Engineer: The target is the heme-degrading monooxygenase HmoA from Streptomycetaceae.

Target sequence: MVLEIAAMEIRAGAEDEFTAAYAEVRRSVLTHPGVHEIRLVRGVESTSRFMLLVEWEDVSTHEKFRQSEQFQTWRWTLAPYLAAPSQGEHYRDV

Starting nanobody, numbered sequentially along the chain: QVQLVESGGGLVQPGRSLRLSCAASGYDFSSYGMAWYRQAPGKQRELVASILSSGSTRYADSVKGRFTISRDNGKNTVYLQMNSLKPEDTAVYYCNVIALNYWGQGTQVTVSS

Analyst: Every structure and change in binding discussed here is a computational prediction, not an observation.

Engineer: What does Ser53Lys do in the nanobody's CDR2?

Analyst: It ranks far lower than the starting design. Ser53 hydrogen-bonds to the target's helical Glu24 through both backbone and side chain. Lysine might seem a natural partner for glutamate, but the mutant has no reliable predicted pose. A short hydroxyl side chain probably fits where a long, charged one cannot.

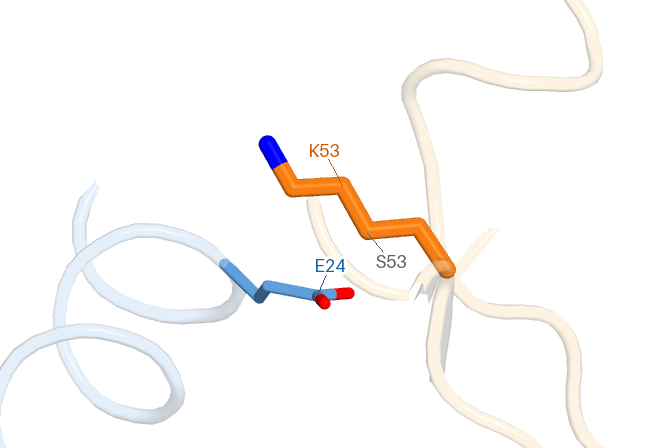
Ser53Lys laid onto the earlier pose near Glu24, with the old side chain gray, the new one orange and target residues blue. Dashes in these pictures mark polar contacts in a single prediction; only those that persist from model to model count as bonds in the text.

Engineer: And Ser50Asn, in the same loop?

Analyst: This mutant ranks lower. Ser50 lies against the target's Trp76 and hydrogen-bonds to it. Asparagine can also form hydrogen bonds, but its larger amide may crowd the ring. Its placement is too uncertain to confirm that.

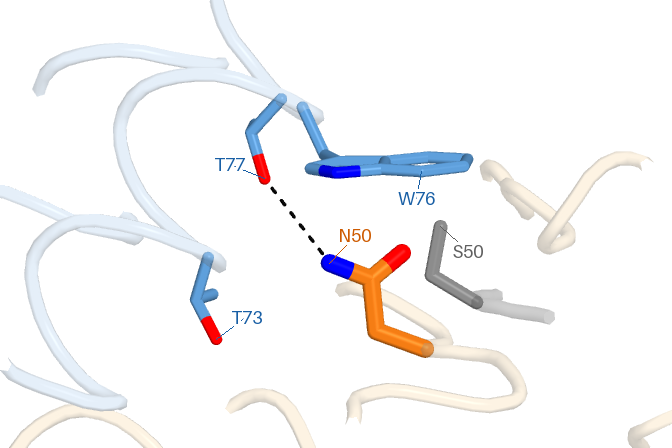
Ser50Asn with the target's Thr73, Trp76 and Thr77.

Engineer: How does Ile98Asn fare in CDR3?

Analyst: Lower, so the starting design remains the current lead. Ile98 rests against the target's Val25 and Thr73. The mutant cannot be positioned with confidence, but a polar amide is plausibly a poor substitute for a branched hydrocarbon beside valine.

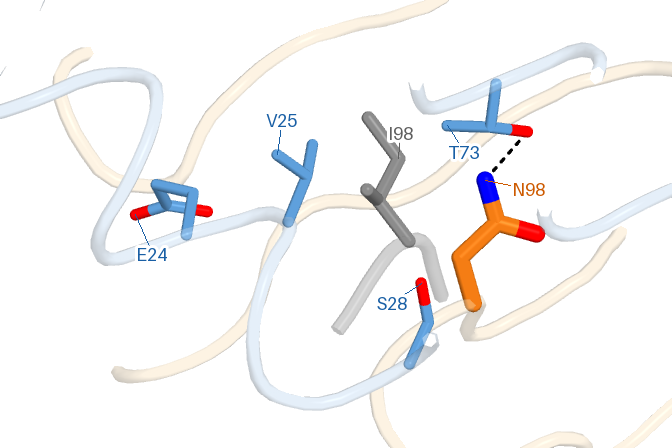
Ile98Asn with the target's Glu24, Val25, Ser28 and Thr73.

Engineer: What about Tyr32His in CDR1?

Analyst: It ranks higher and becomes the current lead. Tyr32 hydrogen-bonds to the target's Arg27, whereas His32 only grazes the target's Glu24. Elsewhere, the nanobody's framework Arg45 gains a salt bridge to the target's Glu69. The smaller ring may let the nanobody settle differently, since its own contacts do not explain the gain.

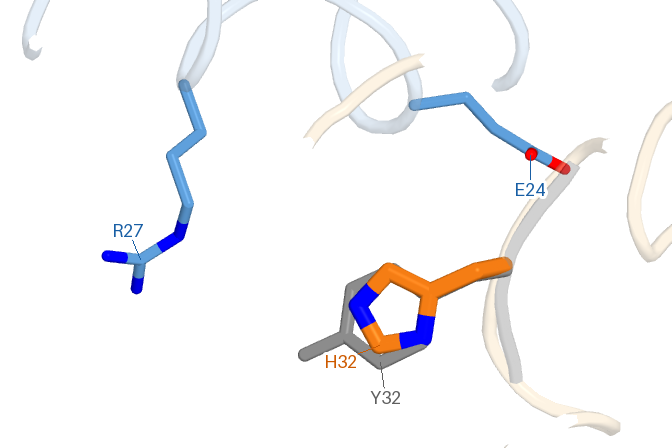
Tyr32His with the target's Glu24 and Arg27.

Engineer: With His32 in place, what does Asn101Leu do in CDR3?

Analyst: The mutant ranks higher, and the current lead now carries both His32 and Leu101. Old and new side chains alike lie against the target's Gln70. Leucine may cover the glutamine's methylene groups better, without the cost of stripping water from an amide.

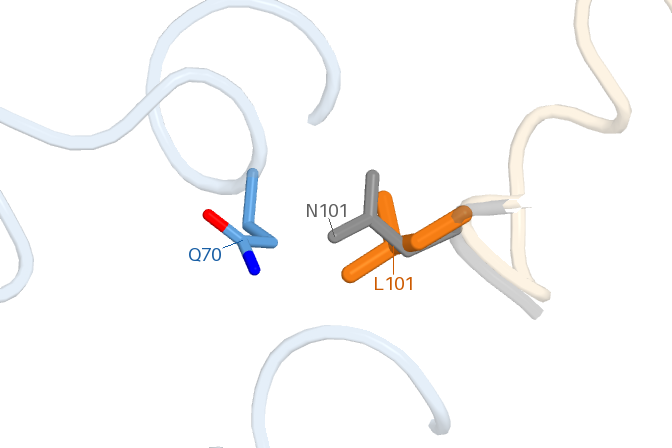
Asn101Leu with the target's Gln70.

Engineer: How does Leu52Phe in CDR2 compare?

Analyst: It ranks far below the current lead. Leu52 nestles against the target's Ala21 and Glu24. Phenylalanine keeps Glu24 but trades Ala21 for Thr77, while the nanobody's Ile98 loses contact with Val25 and Thr73. The rigid ring may wedge the surfaces apart.

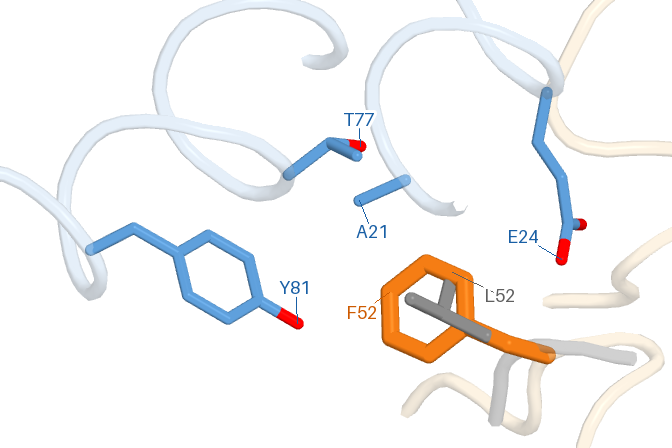
Leu52Phe with the target's Ala21, Glu24, Thr77 and Tyr81.

Engineer: And Ser56Arg, further along CDR2?

Analyst: That also ranks far lower. Ser56 just brushes the target's Tyr81. Arginine reaches the target's Glu17, lying against it and forming a salt bridge, but the nanobody's Ile98 comes away from Val25. An exposed charge pair competes with water and may be worth less than the packing lost.

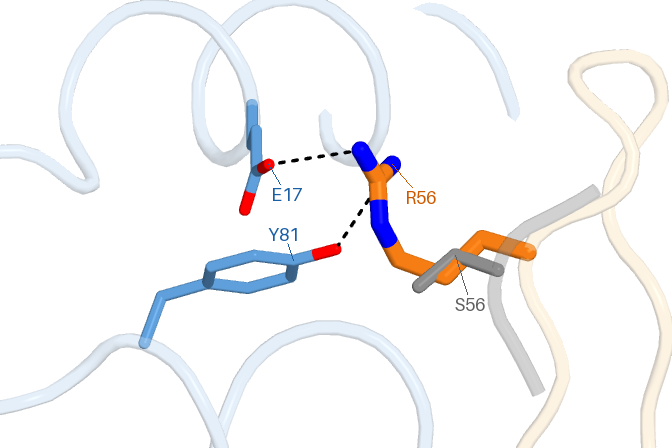
Ser56Arg with the target's Glu17 and Tyr81.

Engineer: What happens with Leu101Lys in CDR3?

Analyst: The ranking is lower, so Leu101 stays. Leucine sits against the target's Gln70, while lysine only skims Gln70 and Thr31. Contact with the target's Val25 also passes from the nanobody's Ile98 to Ala99. Since leucine outranks both asparagine and lysine, this position seems to prefer a nonpolar side chain.

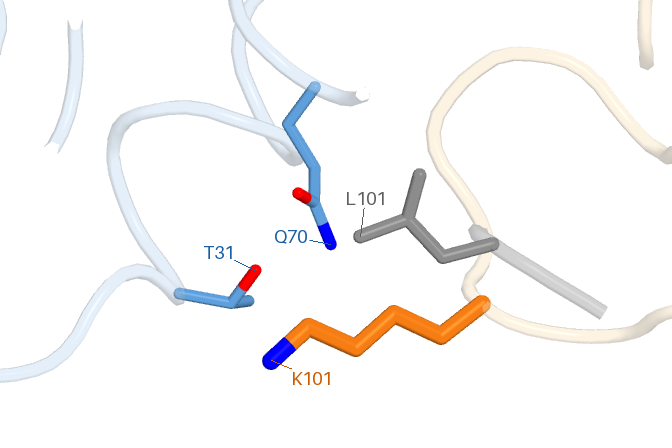
Leu101Lys with the target's Thr31 and Gln70.

Engineer: What about Arg58Pro in CDR2?

Analyst: It ranks far lower. Arg58 stretches along the target's Trp76 and Pro80 and hydrogen-bonds to the Trp76 backbone. Proline has neither that reach nor a hydrogen-bond donor, and it constrains the nanobody's backbone. Any of these could matter, as no dependable pose emerges.

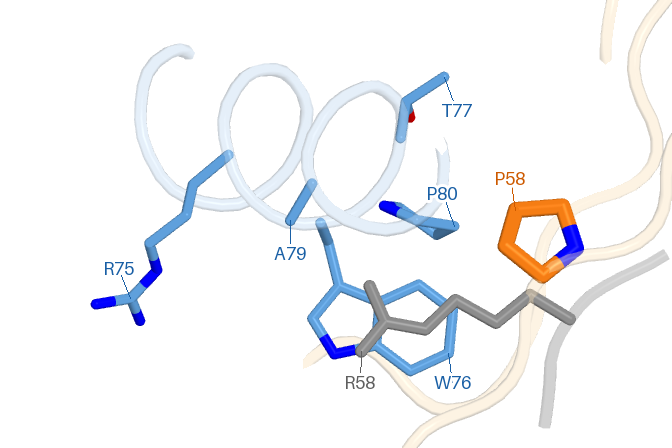
Arg58Pro with the target's Arg75, Trp76, Thr77, Ala79 and Pro80.

Engineer: How does Ser53Arg do?

Analyst: Far lower than the current lead. As with lysine, the model cannot confidently place the mutant, leaving no evidence of a salt bridge to replace serine's hydrogen bonds with the target's Glu24. Opposite charge appears not to compensate for the extra length.

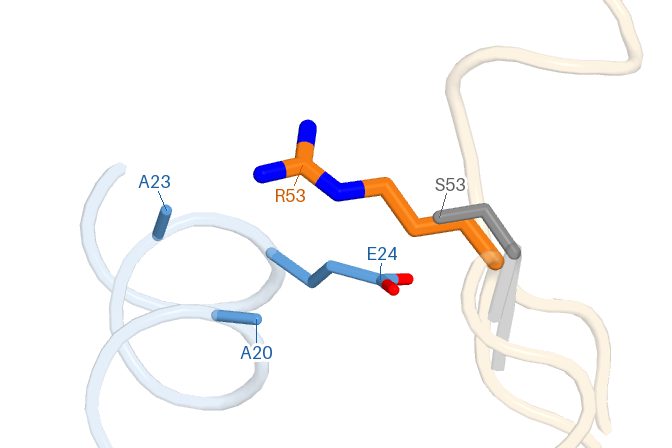
Ser53Arg laid onto the earlier pose, with the target's Ala20, Ala23 and Glu24.

Engineer: And Ser53Tyr?

Analyst: It ranks far lower too. Tyrosine keeps the backbone hydrogen bond to the target's Glu24 and leans against that residue, but the side-chain hydrogen bond disappears, as does the contact between the nanobody's Ile98 and Val25. Together with lysine and arginine, this suggests the position needs a small side chain with its donor close to the backbone.

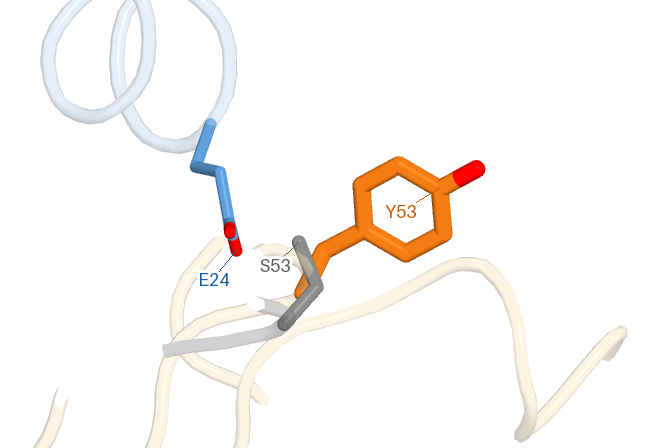
Ser53Tyr with the target's Glu24.

Engineer: What does Arg58Met do?

Analyst: This mutant ranks far below the current lead. Methionine still lies along the target's Trp76 and Pro80 and also meets Thr77, but it cannot donate arginine's hydrogen bond to the Trp76 backbone. The nanobody's Ile98 again loses Val25. A long, flexible side chain alone seems insufficient.

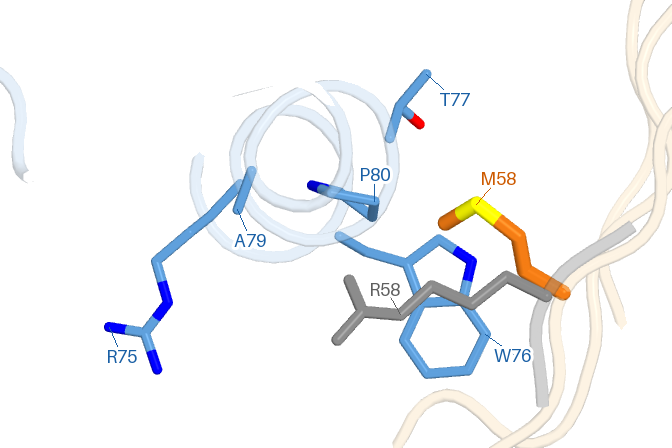
Arg58Met with the target's Arg75, Trp76, Thr77, Ala79 and Pro80.

Engineer: How about Arg58Tyr?

Analyst: Its rank is far lower. Tyrosine has a flat face and a hydroxyl donor, but its rigid ring may be unable to follow arginine's path to the backbone of the target's Trp76. The mutant's pose is too uncertain to tell.

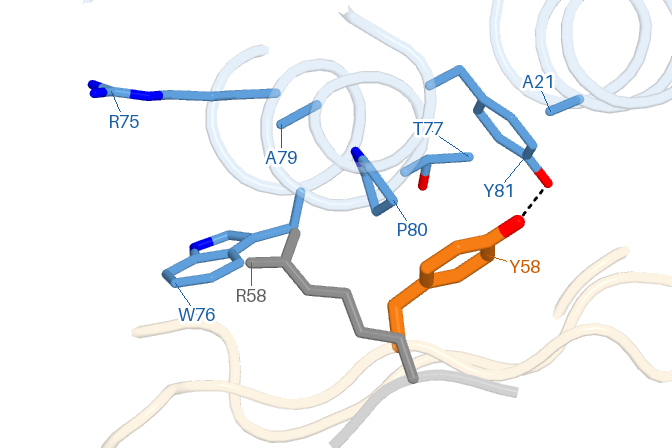
Arg58Tyr with the target's Ala21, Arg75, Trp76, Thr77, Ala79, Pro80 and Tyr81.

Engineer: What about Ser54Tyr in CDR2?

Analyst: It ranks lower. Ser54 makes only glancing contact with the target's Glu24, while tyrosine settles against the target's Ala20. That added contact brings no predicted benefit, and the contacts do not show why.

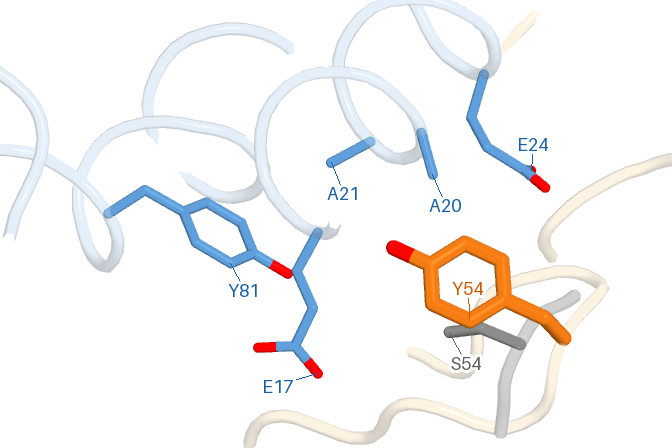
Ser54Tyr with the target's Glu17, Ala20, Ala21, Glu24 and Tyr81.

Engineer: Where does Arg58Phe land?

Analyst: Far lower than the current lead. An aromatic ring could in principle stack with the target's Trp76 or Pro80, but no trustworthy pose supports that. Like methionine, phenylalanine lacks a side-chain donor for the Trp76 backbone.

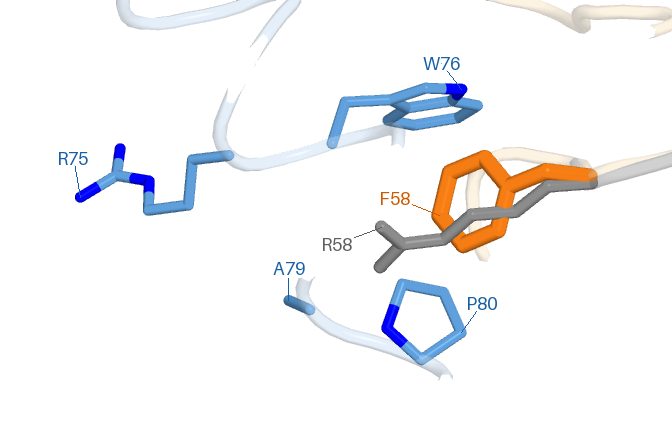
Arg58Phe laid onto the earlier pose, with the target's Arg75, Trp76, Ala79 and Pro80.

Engineer: And Arg58Asp?

Analyst: It ranks far lower, again without a convincing pose. Aspartate is short and negatively charged, so it is unlikely to cover the target's Trp76 and Pro80, and it cannot normally donate to a backbone carbonyl. All the changes here suggest that arginine's combination of reach, flexibility and hydrogen-bond donation matters.

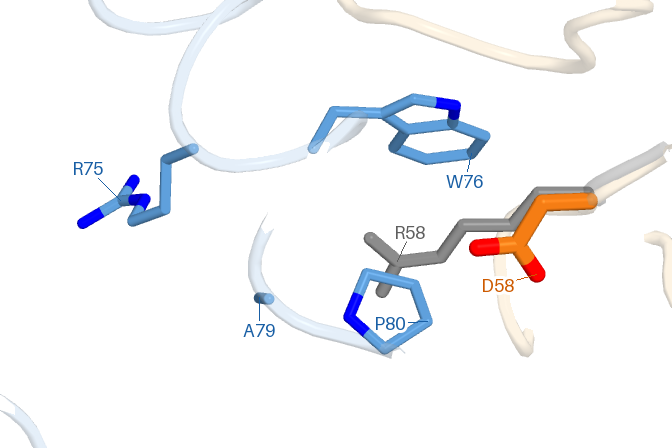
Arg58Asp with the target's Arg75, Trp76, Ala79 and Pro80.

Engineer: Which design is best overall?

Analyst: The one carrying Tyr32His and Asn101Leu. It ranks far higher than the starting design, with moderate confidence in its predicted interface.

Final sequence: QVQLVESGGGLVQPGRSLRLSCAASGYDFSSHGMAWYRQAPGKQRELVASILSSGSTRYADSVKGRFTISRDNGKNTVYLQMNSLKPEDTAVYYCNVIALLYWGQGTQVTVSS

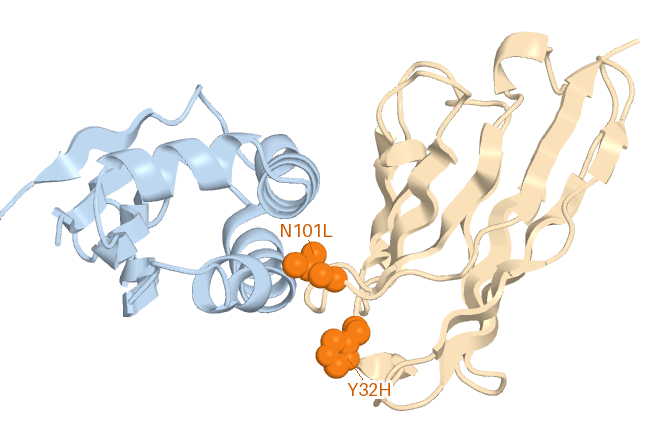
The final complex, with the target pale blue, the nanobody pale orange and the side chains changed by Tyr32His and Asn101Leu as orange spheres.

Engineer: What does this target want from a binder?

Analyst: The predictions favor a close fit to its helices, especially around Glu24 and Trp76. The target's Glu24 takes hydrogen bonds from the nanobody's small Ser53 and the Gly33 backbone, with Leu52 alongside. The target's Trp76 is met by the nanobody's compact Ser50 and long, hydrogen-bonding Arg58, supported by framework Leu47 and Ala60.

In CDR3, they favor aliphatic side chains: Ile98 against the target's Val25 and Thr73, and Leu101 against Gln70. Histidine is preferred to tyrosine at nanobody position 32. The framework's Tyr37 also hydrogen-bonds to the target's Thr73, and Arg45 and Trp103 meet Glu69, though these positions are untested.

The predictions argue against extra bulk at nanobody positions 50, 52, 53, 54 and 56, polar side chains at 98 and 101, and replacing Arg58. They also warn against gaining a contact while pulling Ile98 off the target's Val25, a loss that recurs in lower-ranked mutants.